# Side-chain swaps in a nanobody against a Stentor autophagy-related protein

The target is an autophagy-related protein from Stentor coeruleus.

Target sequence: MWKFKEDHTLDERKKEVGKIARFWPDKIPMVLEKFKNSRLDNIPKAKLLCPRTYSFFQFISCLRTKLKLDSKQALYVFANEKQLVTGDKSILELYEECKDEDGFLYLKYCEHETLGCNYNLSSE

Starting nanobody, numbered sequentially along the chain: EVKLVESGGGLVQPGGSLRLSCAASGSISSLNAVGWYRQTPGKQRDLVADITSFFGPNYGDSVKGRFTISRDNTKNTVYLQMNSLKPEDTAVYYCYGALDADNQYWGQGTQVTVSS

Backbone model:
Amino acid sequence: MWKFKEDHTLDERKKEVGKIARFWPDKIPMVLEKFKNSRLDNIPKAKLLCPRTYSFFQFISCLRTKLKLDSKQALYVFANEKQLVTGDKSILELYEECKDEDGFLYLKYCEHETLGCNYNLSSE
Amino acid sequence: EVKLVESGGGLVQPGGSLRLSCAASGSISSLNAVGWYRQTPGKQRDLVADITSFFGPNYGDSVKGRFTISRDNTKNTVYLQMNSLKPEDTAVYYCYGALDADNQYWGQGTQVTVSS
Repeated sequence: MWKFKEDHTLDERKKEVGKIARFWPDKIPMVLEKFKNSRLDNIPKAKLLCPRTYSFFQFISCLRTKLKLDSKQALYVFANEKQLVTGDKSILELYEECKDEDGFLYLKYCEHETLGCNYNLSSE
Repeated sequence: EVKLVESGGGLVQPGGSLRLSCAASGSISSLNAVGWYRQTPGKQRDLVADITSFFGPNYGDSVKGRFTISRDNTKNTVYLQMNSLKPEDTAVYYCYGALDADNQYWGQGTQVTVSS
């Protein structure tokens, strides 16, 4: 689940997306949170404004830098807690496919490729 | 509250360079975006470049490859290095900072004129 959705009503979230669209038409409104069971660091702010021209690769590069990860440390990102994001998809394409009803793109990250970052403690 | 003051504008020949500075009265590290817009008479302000809190620099298409935005959080200053200037770059350049969509701060602007 999303702490951002717990802290803000649907109407509040929709209103915020509307304001962002008017002032920053060149940005994608995004909520980025860590999976609860991940040992990676939290980011300071969950609400982000991603340039519309970013690729997913560019987004991952920024996130790795913010988390201070080196090339050997794994990082996976899931849209809506369901879909592992892979390939050379643009952030705009991902937004159009996966945006929430409130207008935000919701992403979660962890160090495990399995859905939910809680695959199986005895086998992982 | 953040107050922004631009400097470094002026007259320059085509192909020349200028460096704009924007000094902030408060911490720019707390802002979600800092950057530069420009405006010519009778037109809307256009994004030149900005830096958001999470992502690196972003540029308008007409300046990409020629302009470089940077910031120094310890000096609370945002810079715009403008190279290979063209007459169409002539405008008033405004520094801006934003906490969110409702809370934006703007400088008073500095004139850049590119003319032979």

All structures and binding outcomes here are computational predictions, and none has been measured.

## Contacts from the CDR loops

Round 1 makes p.Phe55Tyr in the binder's CDR2, and predicted affinity falls sharply. Phe55 sits among target Leu49, Cys50, Pro51, Tyr54, Phe59 and Cys62, a largely nonpolar pocket between a strand and a helix. With tyrosine, the complex cannot be modelled reliably. The added hydroxyl may lack room or a hydrogen-bond partner there. The starting sequence remains the working design.

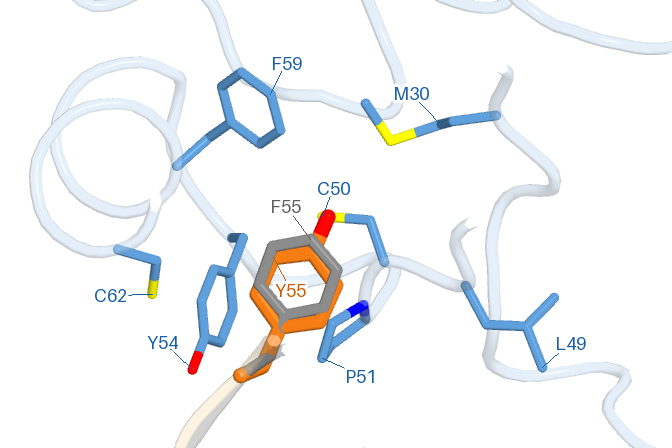
Binder p.Phe55Tyr near target Leu49, Tyr54 and Phe59, with the old side chain gray, the new one orange and target residues blue. Only one of the repeated predictions is pictured each time, with dashes for its possible hydrogen bonds; the text counts only contacts that most of the models share.

In round 2, the CDR1 swap p.Asn32Asp is predicted to be neutral. Asn32 hydrogen-bonds to Lys45 in a target loop, while aspartate lies against that lysine and forms a salt bridge. Elsewhere, binder Asp102 comes close to the like-charged target Glu16. An exposed salt bridge may offer little over the hydrogen bond it replaces, and the swap is not kept.

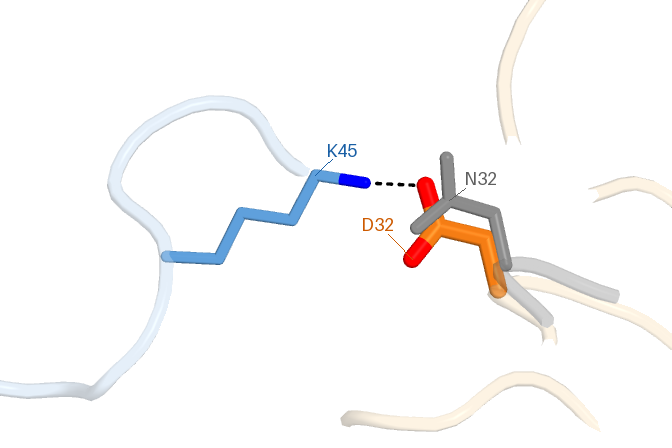
Binder p.Asn32Asp beside target Lys45.

Round 3 combines p.Ala101Arg and p.Gln104Ile in CDR3, a pair predicted to be strongly deleterious. Ala101 rests against target Lys19 and Trp24, and Gln104 against target Phe23. The variant has no dependable bound structure. A long, positive arginine beside Lys19 could bring crowding and repulsion, but the effects of the swaps cannot be separated. Both are dropped.

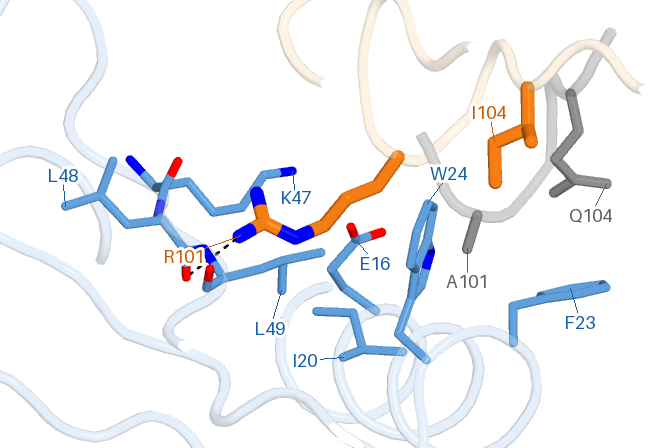
Binder p.Ala101Arg and p.Gln104Ile, with target residues including Glu16, Phe23 and Trp24.

With p.Thr52Val in CDR2, round 4 sees predicted affinity rise. Thr52 touches target Lys27; valine keeps that contact and adds target Leu49. Binder Ser30 also gains a backbone hydrogen bond to target Lys45, as binder Asn32 loses its bond to that residue. Valine has threonine's shape with a methyl in place of the hydroxyl, which plausibly suits the leucine and the hydrocarbon stem of Lys27. Val52 joins the working design.

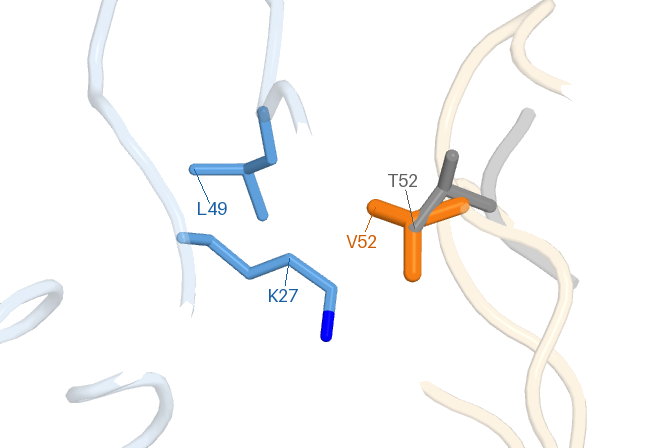
Binder p.Thr52Val with target Lys27 and Leu49.

## The hydrophobic pockets and their edges

Round 5 pairs p.Phe54Tyr in CDR2 with p.Ala98Ile in CDR3, and predicted affinity falls. Binder Phe54 occupies a pocket lined by target Leu32, Leu48, Cys62, Leu63 and Lys66. Tyrosine gives up Leu32 and Cys62 and meets target Ile43 instead. Ile98 keeps alanine's contact with target Trp24 and reaches target Leu49, while binder Asp102 stops leaning on target Lys19. Either a hydroxyl in the pocket or extra bulk at Trp24 could be responsible, and neither swap is retained.

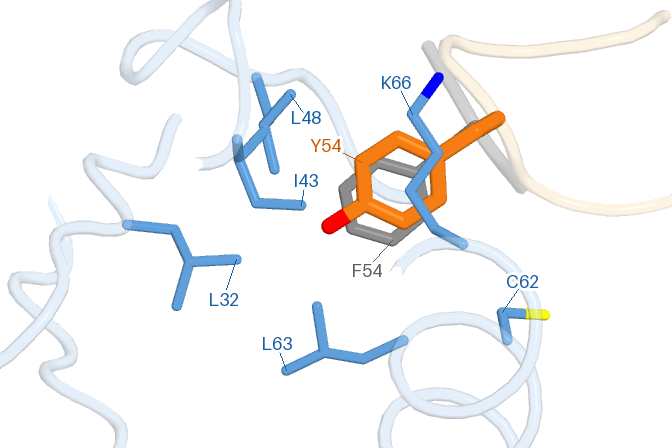
Binder p.Phe54Tyr among target Leu32, Ile43, Leu48, Cys62, Leu63 and Lys66.

Round 6 returns to p.Phe55Tyr, now alongside Val52, and the predicted effect is strongly deleterious. This time the complex can be modelled: tyrosine keeps phenylalanine's neighbours except target Leu48. So small a change in contacts hardly explains the drop, though the cost of burying a hydroxyl would fit both this round and round 1. Phe55 stays.

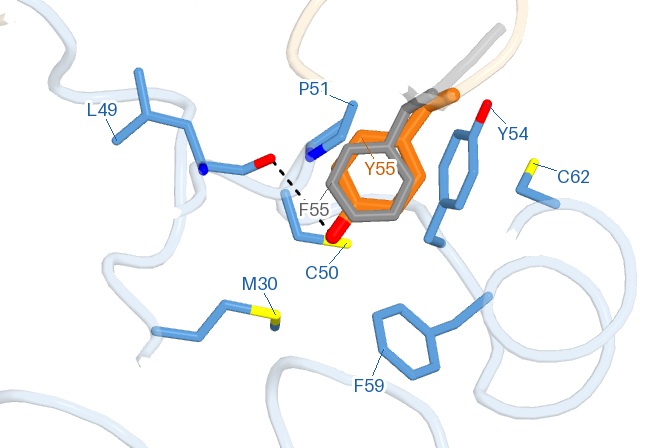
Binder p.Phe55Tyr with target residues including Leu49, Pro51, Tyr54 and Phe59.

For p.Asn32Phe in round 7, predicted affinity holds steady. In the working design, this CDR1 asparagine only grazes target Leu49, whereas phenylalanine lies against both Leu48 and Leu49. The added nonpolar contact brings no evident gain, suggesting a tolerant position at the rim of the interface. The swap is set aside.

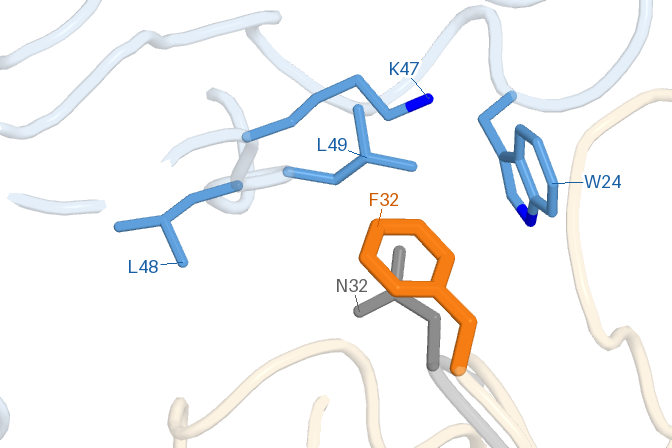
Binder p.Asn32Phe near target Trp24, Lys47, Leu48 and Leu49.

Round 8 tests p.Tyr96Thr at the base of CDR3, with a neutral predicted result. Tyr96 brushes target Trp24, and the shorter threonine has no persistent target contact. Binder Val52 meanwhile picks up target Pro51. The tyrosine ring seems to contribute little in this design, but removing it offers no advantage, so it remains.

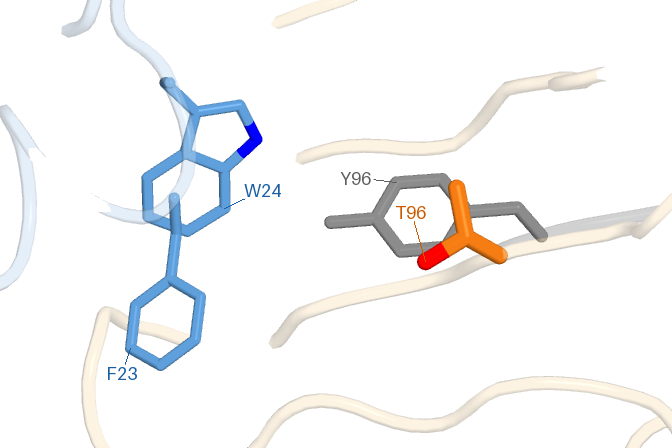
Binder p.Tyr96Thr near target Phe23 and Trp24.

Predicted affinity falls steeply in round 9, which makes p.Phe54Arg. The binder's phenylalanine is enclosed by target Leu32, Leu48, Cys62, Leu63 and Lys66, and the arginine variant yields no trustworthy complex. A likely reason is that its positive charge would have to shed water to enter a leucine-lined pocket with a lysine at the edge. The working design is unchanged.

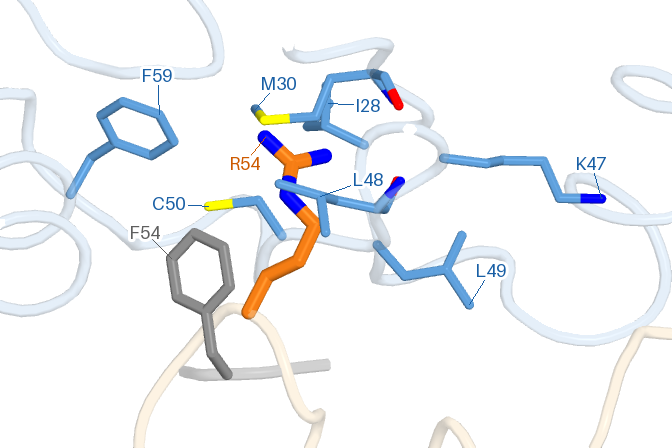
Binder p.Phe54Arg laid onto the earlier design's pose, with target residues including Ile28, Met30, Leu48 and Phe59.

## CDR2 and the residues around target Trp24

Round 10 introduces p.Asn58Thr in CDR2, which is predicted to be beneficial. Asn58 makes only glancing contact with target Asp26, Lys27, Pro51 and Thr53, and threonine does likewise without Thr53. Elsewhere, binder Ala33 settles against target Trp24 and binder Phe54 loses target Leu32. The direct contacts do not explain the gain; the branched side chain may favor the local strand shape and adjust how the binder sits. Thr58 is carried forward.

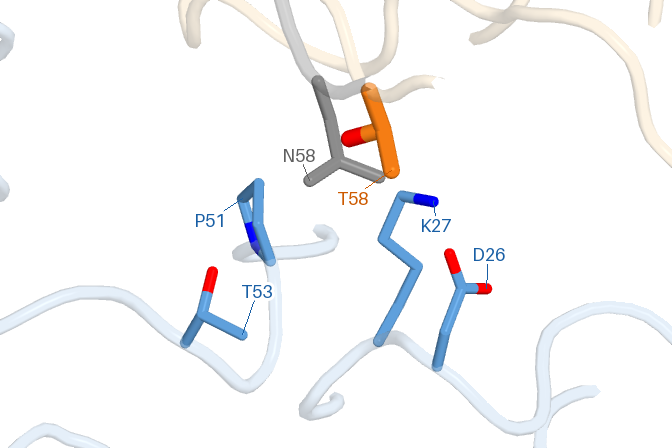
Binder p.Asn58Thr near target Asp26, Lys27, Pro51 and Thr53.

In round 11, p.Val52Glu causes a large fall in predicted affinity. Valine's close fit with target Lys27 and Leu49 gives way to faint contacts with Lys27, Lys45, Leu48 and Leu49, and glutamate forms no salt bridge with either lysine. Binder Ala33 loses target Trp24, and binder Ser53 loses target Leu48. New hydrogen bonds to target Lys45 and Lys66 evidently do not compensate. Together with round 4, this suggests that position 52 prefers a compact, nonpolar side chain. Val52 stays.

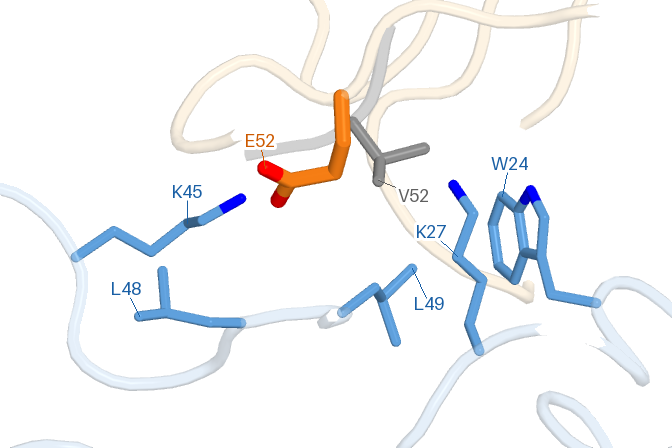
Binder p.Val52Glu with target Trp24, Lys27, Lys45, Leu48 and Leu49.

Round 12 tries p.Ala98Ile alone, and it is predicted to be deleterious. Both side chains touch target Trp24, but with isoleucine the binder loses the contacts of Ala33 with Trp24, Val52 with target Leu49 and Ser53 with target Leu48. Some contacts form elsewhere, including binder Leu47 with target Asp26. The larger residue probably nudges the binder out of its close fit, which may also have contributed in round 5. Alanine is retained.

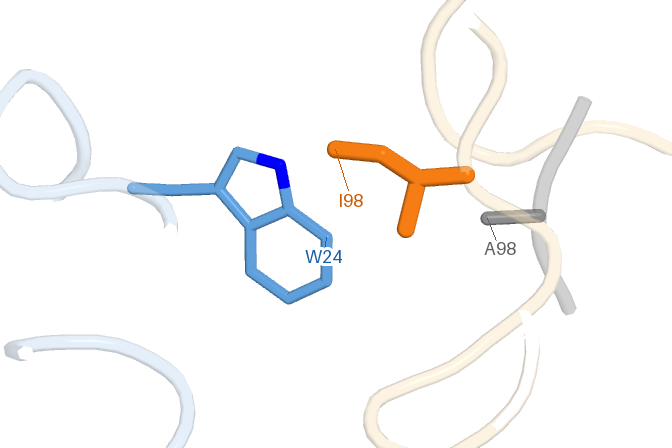
Binder p.Ala98Ile beside target Trp24.

The round 13 swap, p.Phe55Leu, leaves predicted affinity about level. Leucine keeps target Cys50, Tyr54, Phe59 and Cys62 but no longer reaches Leu48, Leu49 or Pro51. Its neighbours may make up the difference, as binder Val52 gains target Pro51 and binder Phe54 gains target Leu32 and Phe59. Given the tyrosine results, this pocket seems to need a nonpolar occupant more than an aromatic one. The working design keeps Phe55.

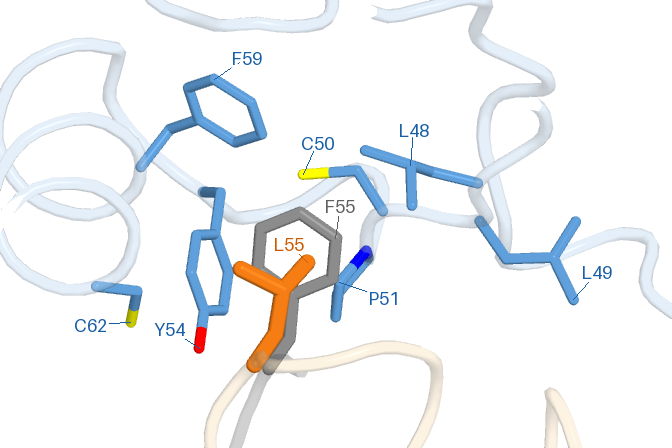
Binder p.Phe55Leu among target residues including Cys50, Tyr54, Phe59 and Cys62.

## Target Lys45 and the borders of the pockets

Round 14 makes p.Asn32Thr, and the prediction is neutral. Asn32 has only light contact with target Lys45, Lys47 and Leu49. Threonine hydrogen-bonds to Lys45 and touches Leu49, but binder Val52 trades Leu49 for target Pro51, and binder Ser53 loses both its contact with target Leu48 and its hydrogen bond to the Leu49 backbone. Gains and losses may cancel, and the swap is not adopted.

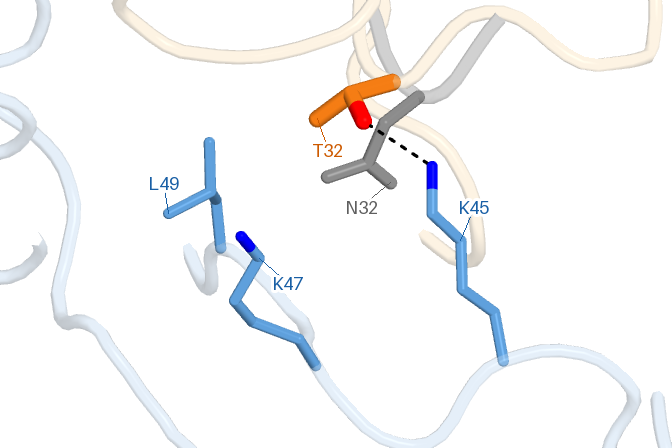
Binder p.Asn32Thr with target Lys45, Lys47 and Leu49.

Round 15 combines p.Asn32Asp with p.Phe54Met, and predicted affinity rises. Aspartate replaces asparagine's light contacts with a salt bridge to target Lys45, which also gains a backbone hydrogen bond from binder Leu99. Methionine keeps phenylalanine's contacts with target Leu48, Cys62, Leu63 and Lys66 and adds target Phe59, perhaps because its flexible, nonpolar chain adapts to the pocket. Asp32 alone was predicted to be neutral in round 2, but on a different background, so neither swap can take sole credit. Both enter the working design.

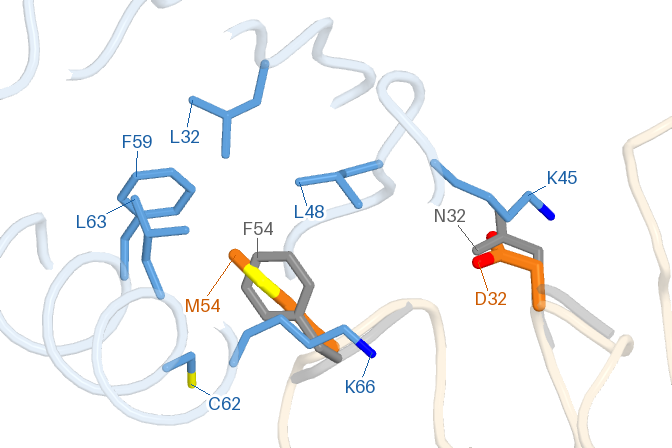
Binder p.Phe54Met and p.Asn32Asp, with target residues including Lys45, Leu48, Phe59 and Leu63.

In round 16, p.Asp32Gln and the CDR3 swap p.Asp100Glu are together predicted to be deleterious. Gln32 gives up the salt bridge to target Lys45 and rests on target Leu49. Where Asp100 merely skims target Trp24 and Lys47, the longer glutamate forms a salt bridge with Lys47 but also approaches target Glu16. The lost bridge, the like-charge repulsion or both could account for the result. Neither swap is kept.

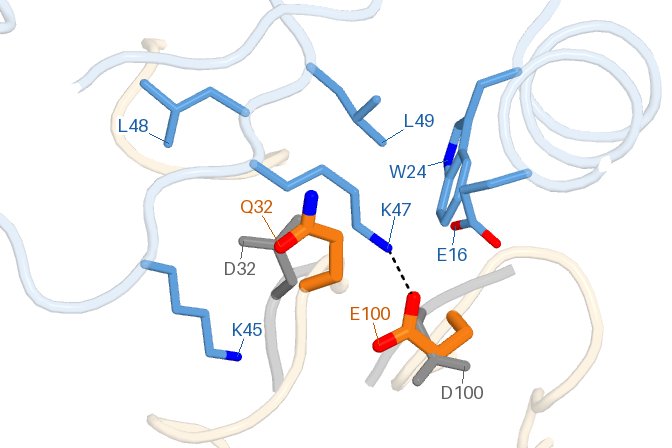
Binder p.Asp32Gln and p.Asp100Glu, with target residues including Glu16, Lys45, Lys47 and Leu49.

Round 17 places p.Gly56Asp in CDR2, and predicted affinity falls. The backbone hydrogen bond from position 56 to target Tyr54 survives, but the binder loses the Asp32 salt bridge to target Lys45 and a hydrogen bond from Tyr96 to target Trp24. Local contacts do not explain these distant losses. Glycine may allow a loop shape that aspartate strains, and it stays in place.

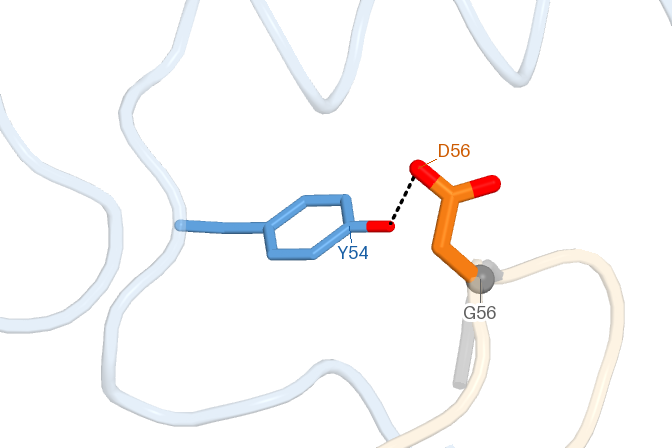
Binder p.Gly56Asp beside target Tyr54.

## What the target asks of a binder

The best design overall is the one from round 15, carrying p.Asn32Asp, p.Thr52Val, p.Phe54Met and p.Asn58Thr. Its predicted affinity is far above that of the starting nanobody, and its interface is modelled with confidence.

Final sequence: EVKLVESGGGLVQPGGSLRLSCAASGSISSLDAVGWYRQTPGKQRDLVADIVSMFGPTYGDSVKGRFTISRDNTKNTVYLQMNSLKPEDTAVYYCYGALDADNQYWGQGTQVTVSS

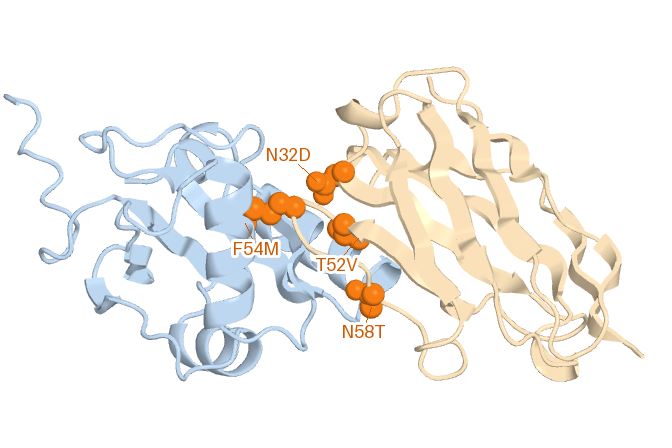
The whole final complex, with the target pale blue, the binder pale orange and side chains that differ from the start as orange spheres.

The predictions favor a nonpolar core supplied by CDR2. Binder position 55 takes phenylalanine or leucine in the pocket by target Cys50, Tyr54, Phe59 and Cys62. Position 54 takes methionine or phenylalanine between target Leu48 and the helix bearing Leu63. Position 52 favors a compact valine against target Lys27 and Leu49. Around this core, Ser53 hydrogen-bonds to the target Leu49 backbone, glycine is preferred to aspartate at 56, and threonine to asparagine at 58.

A second patch centres on target Phe23 and Trp24. Binder Ala33 and Ala98 fit against the tryptophan, with alanine favored over isoleucine at 98, while binder Tyr96, Gln104 and Trp106 cover the phenylalanine. Binder Asp32, Asp50 and Asp102 pair with target Lys45, Lys27 and Lys19 respectively, though position 32 accepts varied side chains and the other two bridges are untested.

The predictions argue against tyrosine at binder position 55, arginine at 54, glutamate at 52 and added bulk at 98. They also advise caution, from paired swaps only, over arginine near target Lys19 and a longer acidic side chain near target Glu16. Overall, they favor well-fitted nonpolar residues in the pockets, with charges kept to the rim.